Client: My target is a DUF6984 domain-containing protein from Tenacibaculum: MIREIREEEKKLIAHIVKDEIEIPKFIRELKDGGMGSISFDLNKKSIRYESLFNAEFIDSDGLLVDIELTIDEQGNLFEFDFFKVDFNKLINYPKYENLTITKCNI

My starting nanobody, numbered sequentially, is: QVQLVESGGGLVQPRGSLRLSCAASGFAVRFRPVSWYRQAPGKEREMVSTIVGIAAVTNYSDSVKGRFTISRDNAKNTVYLHMNSLKPEDTAVYYCNAGPTESYPWGQGTQVTVSS

Computed backbone of the complex, before any changes:
């Protein structure tokens, strides 16, 4: 499921990485039950290197969602992962001001 | 590389207890959701319990609520599943995983067998 990155995804990632890392136009949706995880490794050839950014927010149903932005060994974006505590679908995509940042190494 | 190693399984009598361990390397468990799953023969892998976030918010499947407790030791980078009041239907291979994504592969699991 390769598609263009959505505006709300691009805006959130842009607030996180600012001008430091290029945000690709295309992404692959991950099969996570609609929690919102995306991969930037379209060809499945990159290797995860490290986490740049971890945060949490509360979805509109009151449930905790954990997020993580990672890079590959070449310094390019690798994956933007969403994990909702009950594994249900993400109801509202977060804005940067909704995040409680737990790690930022950018 | 990210690695999760399950241990602590074994043979136990009904109403017995076991503690499973999930030792993580390559990431810090305090920043990442960690979940226990189990898979019985001929069945699909199912979620058992999860622990998420800095505040260690927990979730349990209905089948284990009140019997199982998930906990986390950030200093040891380890997540535990304390299983009480075990039943024969809890027999399965138990796995831990840090999310359903390509960044966090499945480990080999640990066998729990509850004798009848």
């Amino acid at each position: 499921m390769i598609r263009e990155i959505r505006e709300e995804e691009k805006k959130l990632i842009a607030h996180i990485v600012k001008d430091e890392i290029e945000i690709p136009k295309f992404i692959r949706e991950l099969k996570d039950g609609g929690m919102g995880s995306i991969s930037f490794d379209l060809n499945k050839k990159s290797i995860r290197y490290e986490s740049l950014f971890n945060a949490e927010f509360i979805d509109s149903d009151g449930l905790l969602v954990d997020i993580e932005l990672t890079i590959d060994e070449q310094g390019n974006l690798f994956e933007f992962d969403f994990f909702k505590v009950d594994f249900n679908k993400l109801i509202n995509y977060p804005k940067y001001e909704n995040l409680t940042i737990t790690k930022c190494n950018i | 590389q990210v690695q999760l190693v399950e241990s602590g399984g074994g043979l136990v009598q009904p109403r017995g207890s076991l503690r499973l361990s999930c030792a993580a390397s390559g990431f810090a468990v305090r920043f990442r959701p960690v979940s226990w799953y189990r898979q019985a023969p001929g069945k699909e892998r199912e979620m058992v319990s999860t622990i998420v976030g800095i505040a260690a918010v927990t979730n349990y499947s209905d089948s284990v609520k009140g019997r199982f407790t998930i906990s986390r030791d950030n200093a040891k980078n380890t997540v535990y599943l304390h299983m009480n009041s075990l039943k024969p239907e809890d027999t399965a291979v138990y796995y831990c995983n840090a999310g359903p994504t390509e960044s966090y592969p499945w480990g080999q699991g640990t066998q729990v067998t509850v004798s009848s």

How does it sit?

Consultant: Every structure and effect on binding here is a computed estimate, not a measurement. The binder lies across the target's strands. CDR2 and nearby framework cover the target's hydrophobic L64, F83, V85 and F87. In CDR1, R32 forms salt bridges with the target's E68 and D81, while CDR3 reaches its R28, R48 and E79.

Client: Is the P33I variant a stronger binder than the parent sequence?

Consultant: No, it is predicted to be far weaker. This CDR1 proline rests against the target's D66 and F83; isoleucine yields no reliable pose. The compact ring may both fit there and brace the loop.

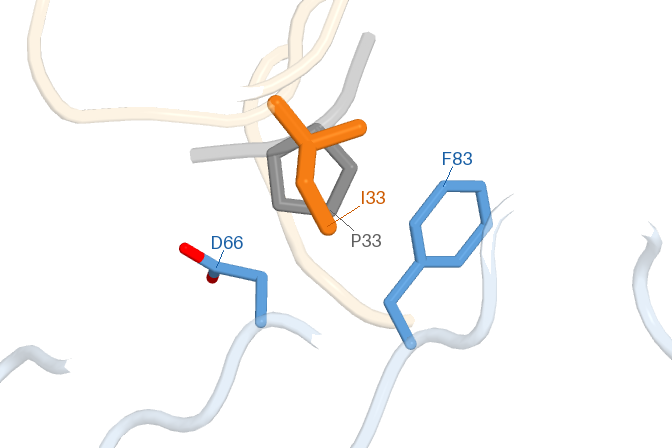
P33I beside the target's D66 and F83, with the old side chain gray, the new one orange and target residues blue. Each close-up shows one of several predicted models, with close polar atoms joined by dashes; the discussion ignores those that don't recur across predictions.

Client: Describe the change in predicted affinity from R32F/G53K.

Consultant: It falls sharply, and the model finds no convincing placement. Phenylalanine cannot replace R32's salt bridges, and lysine adds bulk where CDR2's G53 just grazes the target's E56 and D66. Either swap could be responsible.

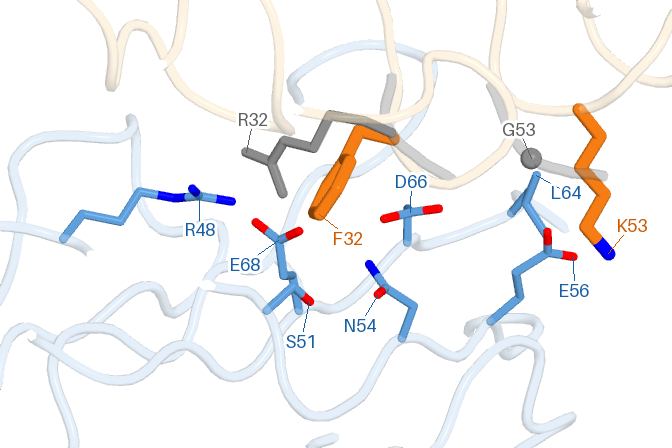
R32F/G53K laid onto the earlier pose, near the target's E56, D66 and E68.

Client: What is the consequence of G53K/N59W?

Consultant: Decline, predicted to be steep, with no dependable pose. Besides replacing the glycine, this puts a large ring where CDR2's N59 touches the target's V85. Crowding is plausible at either site.

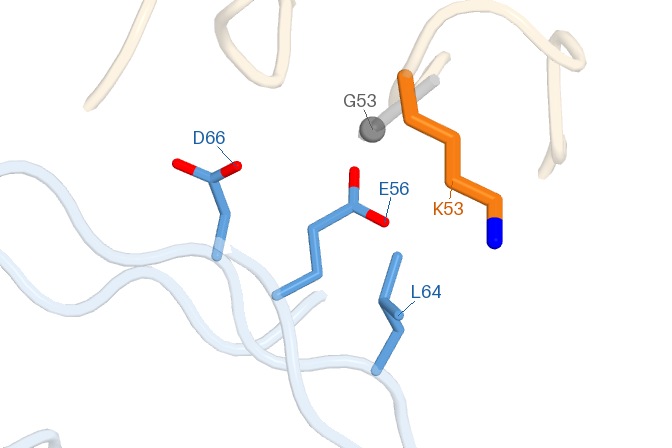
G53K near the target's E56, L64 and D66.

Client: How would P33L change engagement with the target?

Consultant: It weakens modelled engagement. Proline's fit against the target's D66 and F83 gives way to an uncertain pose, suggesting that hydrophobicity alone is insufficient here.

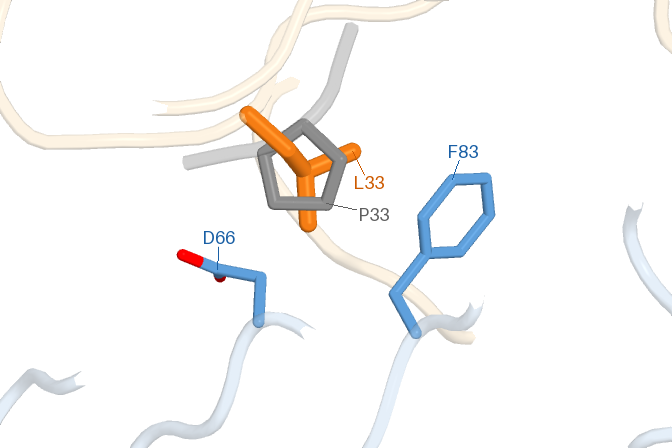
P33L beside the target's D66 and F83.

Client: Is Y104E a help, a hindrance or neither?

Consultant: A major hindrance, by prediction. This CDR3 tyrosine hydrogen-bonds to the target's R48 and E68. Glutamate leaves no trustworthy pose, perhaps because it brings negative charge close to E68.

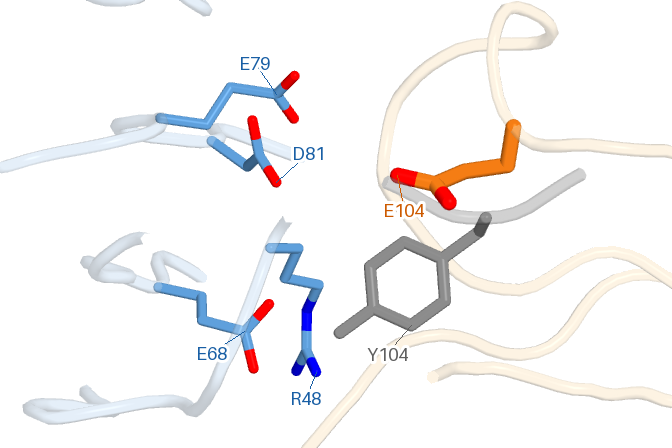
Y104E laid onto the earlier pose, among the target's R48, E68, E79 and D81.

Client: Does E102A bind more strongly than the parent sequence?

Consultant: No, much more weakly in the model, with no settled pose. The binder's E102 pairs with the target's R28 but also sits near its acidic E79. Losing the attraction may outweigh relieving the repulsion.

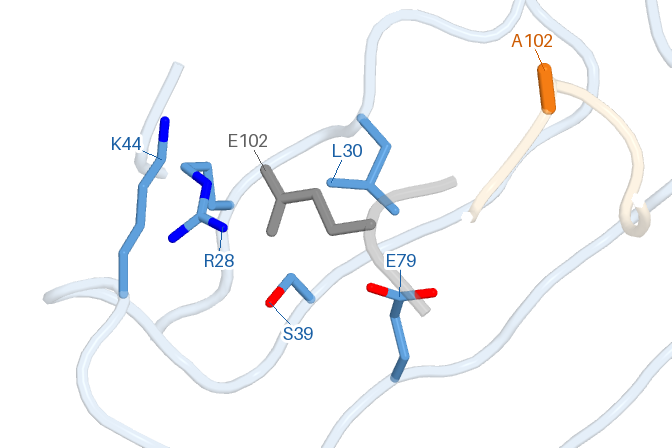
E102A laid onto the earlier pose, near the target's R28 and E79.

Client: What happens to predicted affinity with R30S?

Consultant: It rises greatly, making this the parent sequence. Neither residue at this CDR1 position touches the target steadily, so direct contacts don't explain it. Elsewhere, the binder's S103 and Y104 gain contacts with the target's R48, and its I54 with E56, while V2, Y37 and T101 each lose one. The binder may be settling differently.

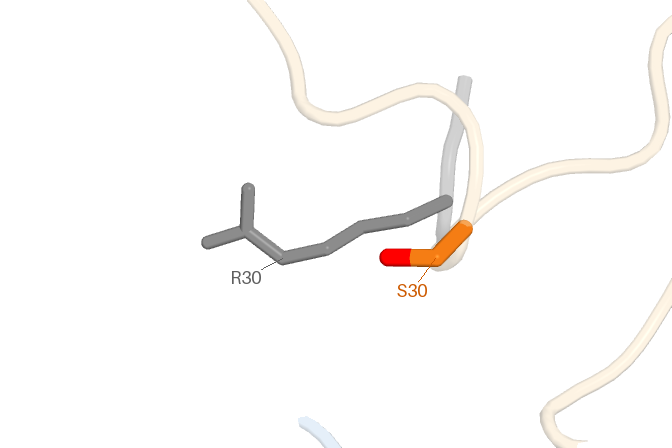
R30S, with no target residue close enough to draw.

Client: Sum up F31D/A55E.

Consultant: Improvement, as predicted, and both swaps carry forward. CDR1's position 31 trades packing against the target's T102 for a backbone hydrogen bond to its N54. CDR2's position 55 makes no lasting contact before or after. Neither swap can claim the credit alone.

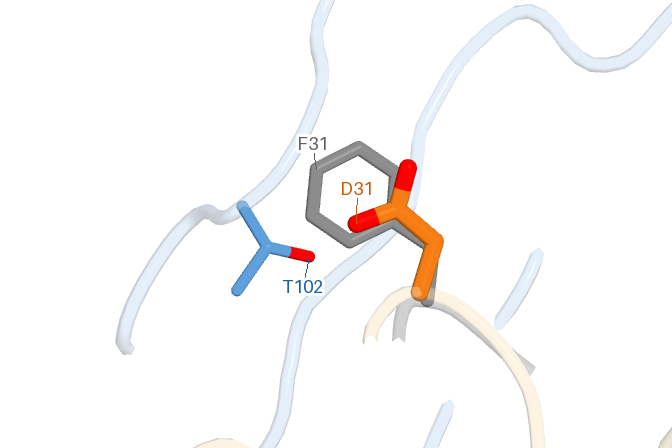
F31D beside the target's T102.

Client: What would Y104R do to engagement?

Consultant: It greatly weakens predicted engagement. In this round's parent sequence, tyrosine packs against the target's R48, E68 and D81, hydrogen-bonding to R48 and D81. Arginine gains a salt bridge to E68 but puts positive charge beside R48. This mixed pocket seems to dislike either charge.

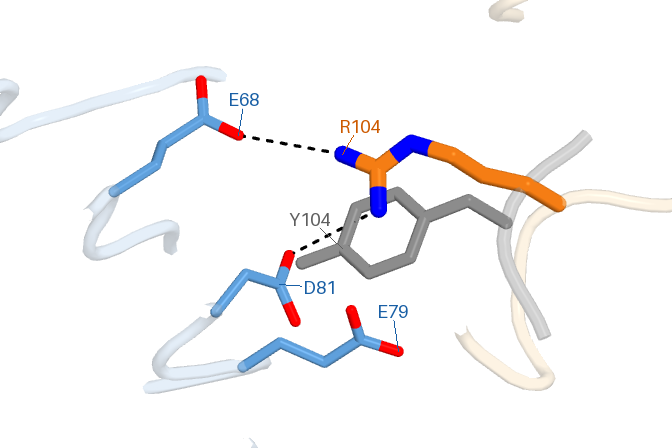
Y104R near the target's E68, E79 and D81, with the old binder laid onto the new pose.

Client: What is your verdict on T50F?

Consultant: A predicted help, and it joins the parent sequence. This CDR2 threonine now touches only the target's F83, whereas phenylalanine spans F83, V85 and F87. Covering that hydrophobic patch probably outweighs the packing lost by the binder's V52 and R32.

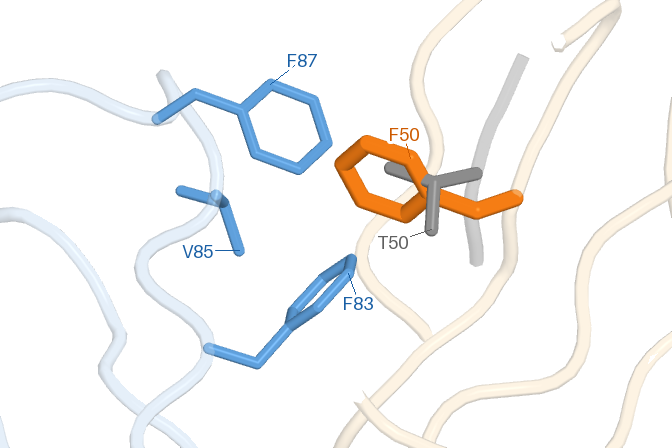
T50F against the target's F83, V85 and F87.

Client: Is Y104H stronger than the parent sequence?

Consultant: No, it is predicted to be about equivalent, so tyrosine stays. Histidine still packs on and hydrogen-bonds to the target's R48, and its other hydrogen bond moves from D81 to E68. A largely neutral, polar ring appears to suit this pocket.

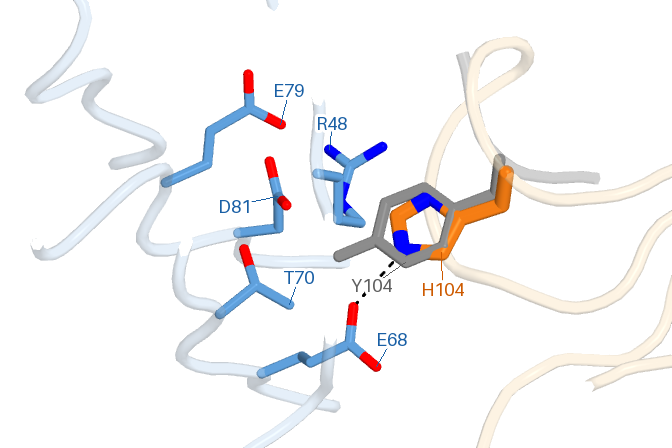
Y104H among the target's R48, E68, T70, E79 and D81.

Client: How does predicted affinity respond to P33L in this parent sequence?

Consultant: It drops steeply. Leucine keeps proline's contact with the target's F83 but loses D66. The binder's N59 and S103 also lose hydrogen bonds, to the target's V85 and R48, suggesting a disturbance beyond the loop.

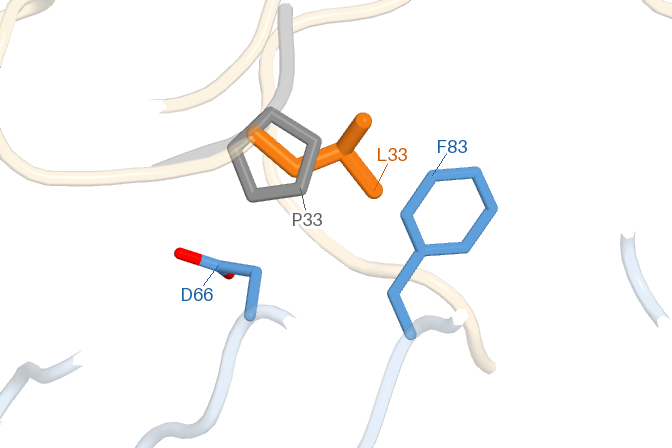
P33L in the updated binder, beside the target's D66 and F83.

Client: Give me a verdict on V57L/S103E.

Consultant: Decline, a large one in the model. In CDR2, leucine keeps valine's contact with the target's V85 but loses L64. In CDR3, glutamate trades serine's hydrogen bonds to the target's R48 for a salt bridge with R28, close to the like-charged E79. The binder's Y104 loses its bond to R48 too. Either swap may be to blame.

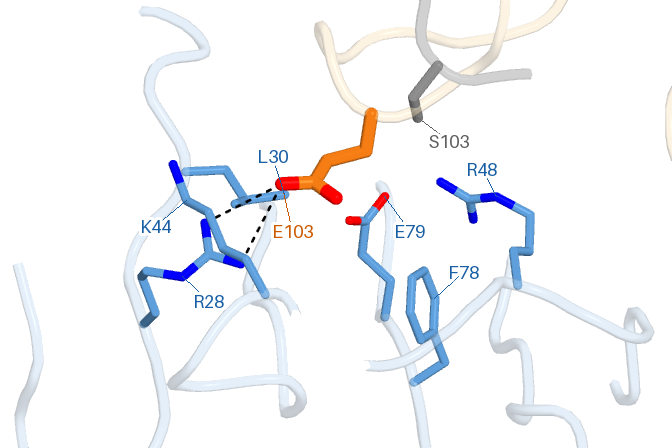
S103E near the target's R28, R48 and E79.

Client: How would F50M alter engagement?

Consultant: It sharply weakens computed engagement. Methionine still touches the target's F83 and V85 but misses F87. A broad, rigid ring presumably covers this patch better than either a flexible chain or a small threonine.

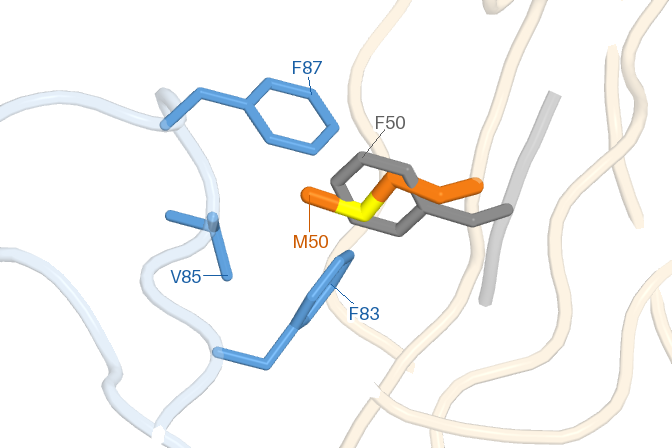
F50M against the target's F83, V85 and F87.

Client: Would you call P100S/S103F a help, a hindrance or neither?

Consultant: A serious hindrance, the model suggests. CDR3's P100 packs against the target's D81 and F83; serine keeps F83 and hydrogen-bonds to D81 and the F82 backbone. Phenylalanine at 103 leaves the target's R48 for F78 and E79. Lost loop rigidity or lost bonds to R48 could explain it, despite extra salt bridges from the binder's R32.

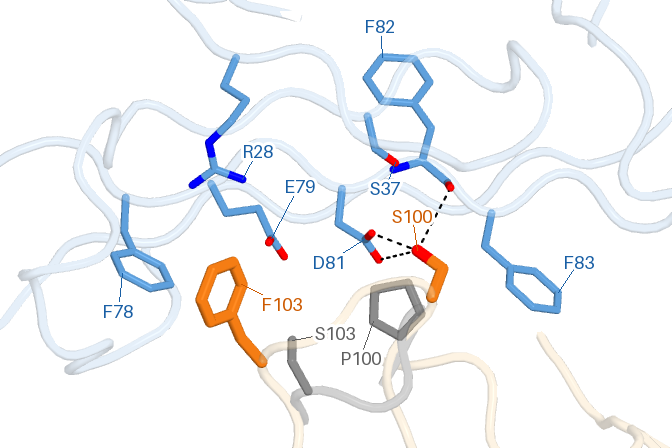
P100S/S103F near the target's F78, E79, D81, F82 and F83.

Client: Does R32F/I54F bind more strongly than the parent sequence?

Consultant: No, it is expected to be far weaker, and no credible pose emerges. R32's salt bridge to the target's E68 becomes impossible, and a bulkier ring replaces CDR2's I54, which nestles against the target's E56, T100 and T102. Their effects cannot be separated.

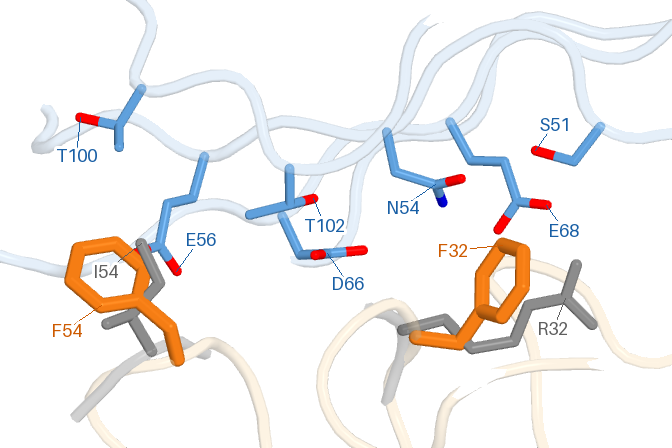
R32F/I54F laid onto the earlier pose, near the target's E56, E68, T100 and T102.

Client: Which design comes out best?

Consultant: R30S/F31D/T50F/A55E, with a confidently modelled interface and predicted binding far better than at the start: QVQLVESGGGLVQPRGSLRLSCAASGFAVSDRPVSWYRQAPGKEREMVSFIVGIEAVTNYSDSVKGRFTISRDNAKNTVYLHMNSLKPEDTAVYYCNAGPTESYPWGQGTQVTVSS

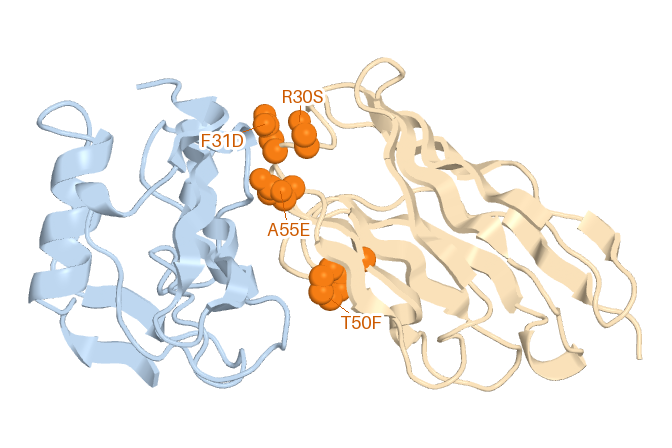
The final complex, with the target pale blue, the binder pale orange and the changed side chains as orange spheres.

Client: What does this target want from a binder?

Consultant: The predictions favor phenylalanine at binder position 50, spanning the target's F83, V85 and F87, with the binder's M47, V52 and V57 covering the hydrophobic surface around it. They favor proline at 33 against the target's D66 and F83, and a polar ring at 104, tyrosine or histidine, beside its R48. Serine beats arginine at 30, for reasons that remain unclear. Glutamate beats alanine at 102 in the starting design, although its salt bridge is absent from the final model.

Evidence from paired swaps is less certain. It supports the binder's D31 and E55 together, and keeping R32 for the target's E68, S103 for its R48, and I54 for its E56, T100 and T102, along with the binder's G53, N59 and P100.

The predictions argue against leucine or isoleucine at binder position 33, methionine at 50, and either charge at 104. They also discourage gaining a salt bridge at the cost of hydrogen bonds to the target's R48, especially when the new charge lands beside a like one.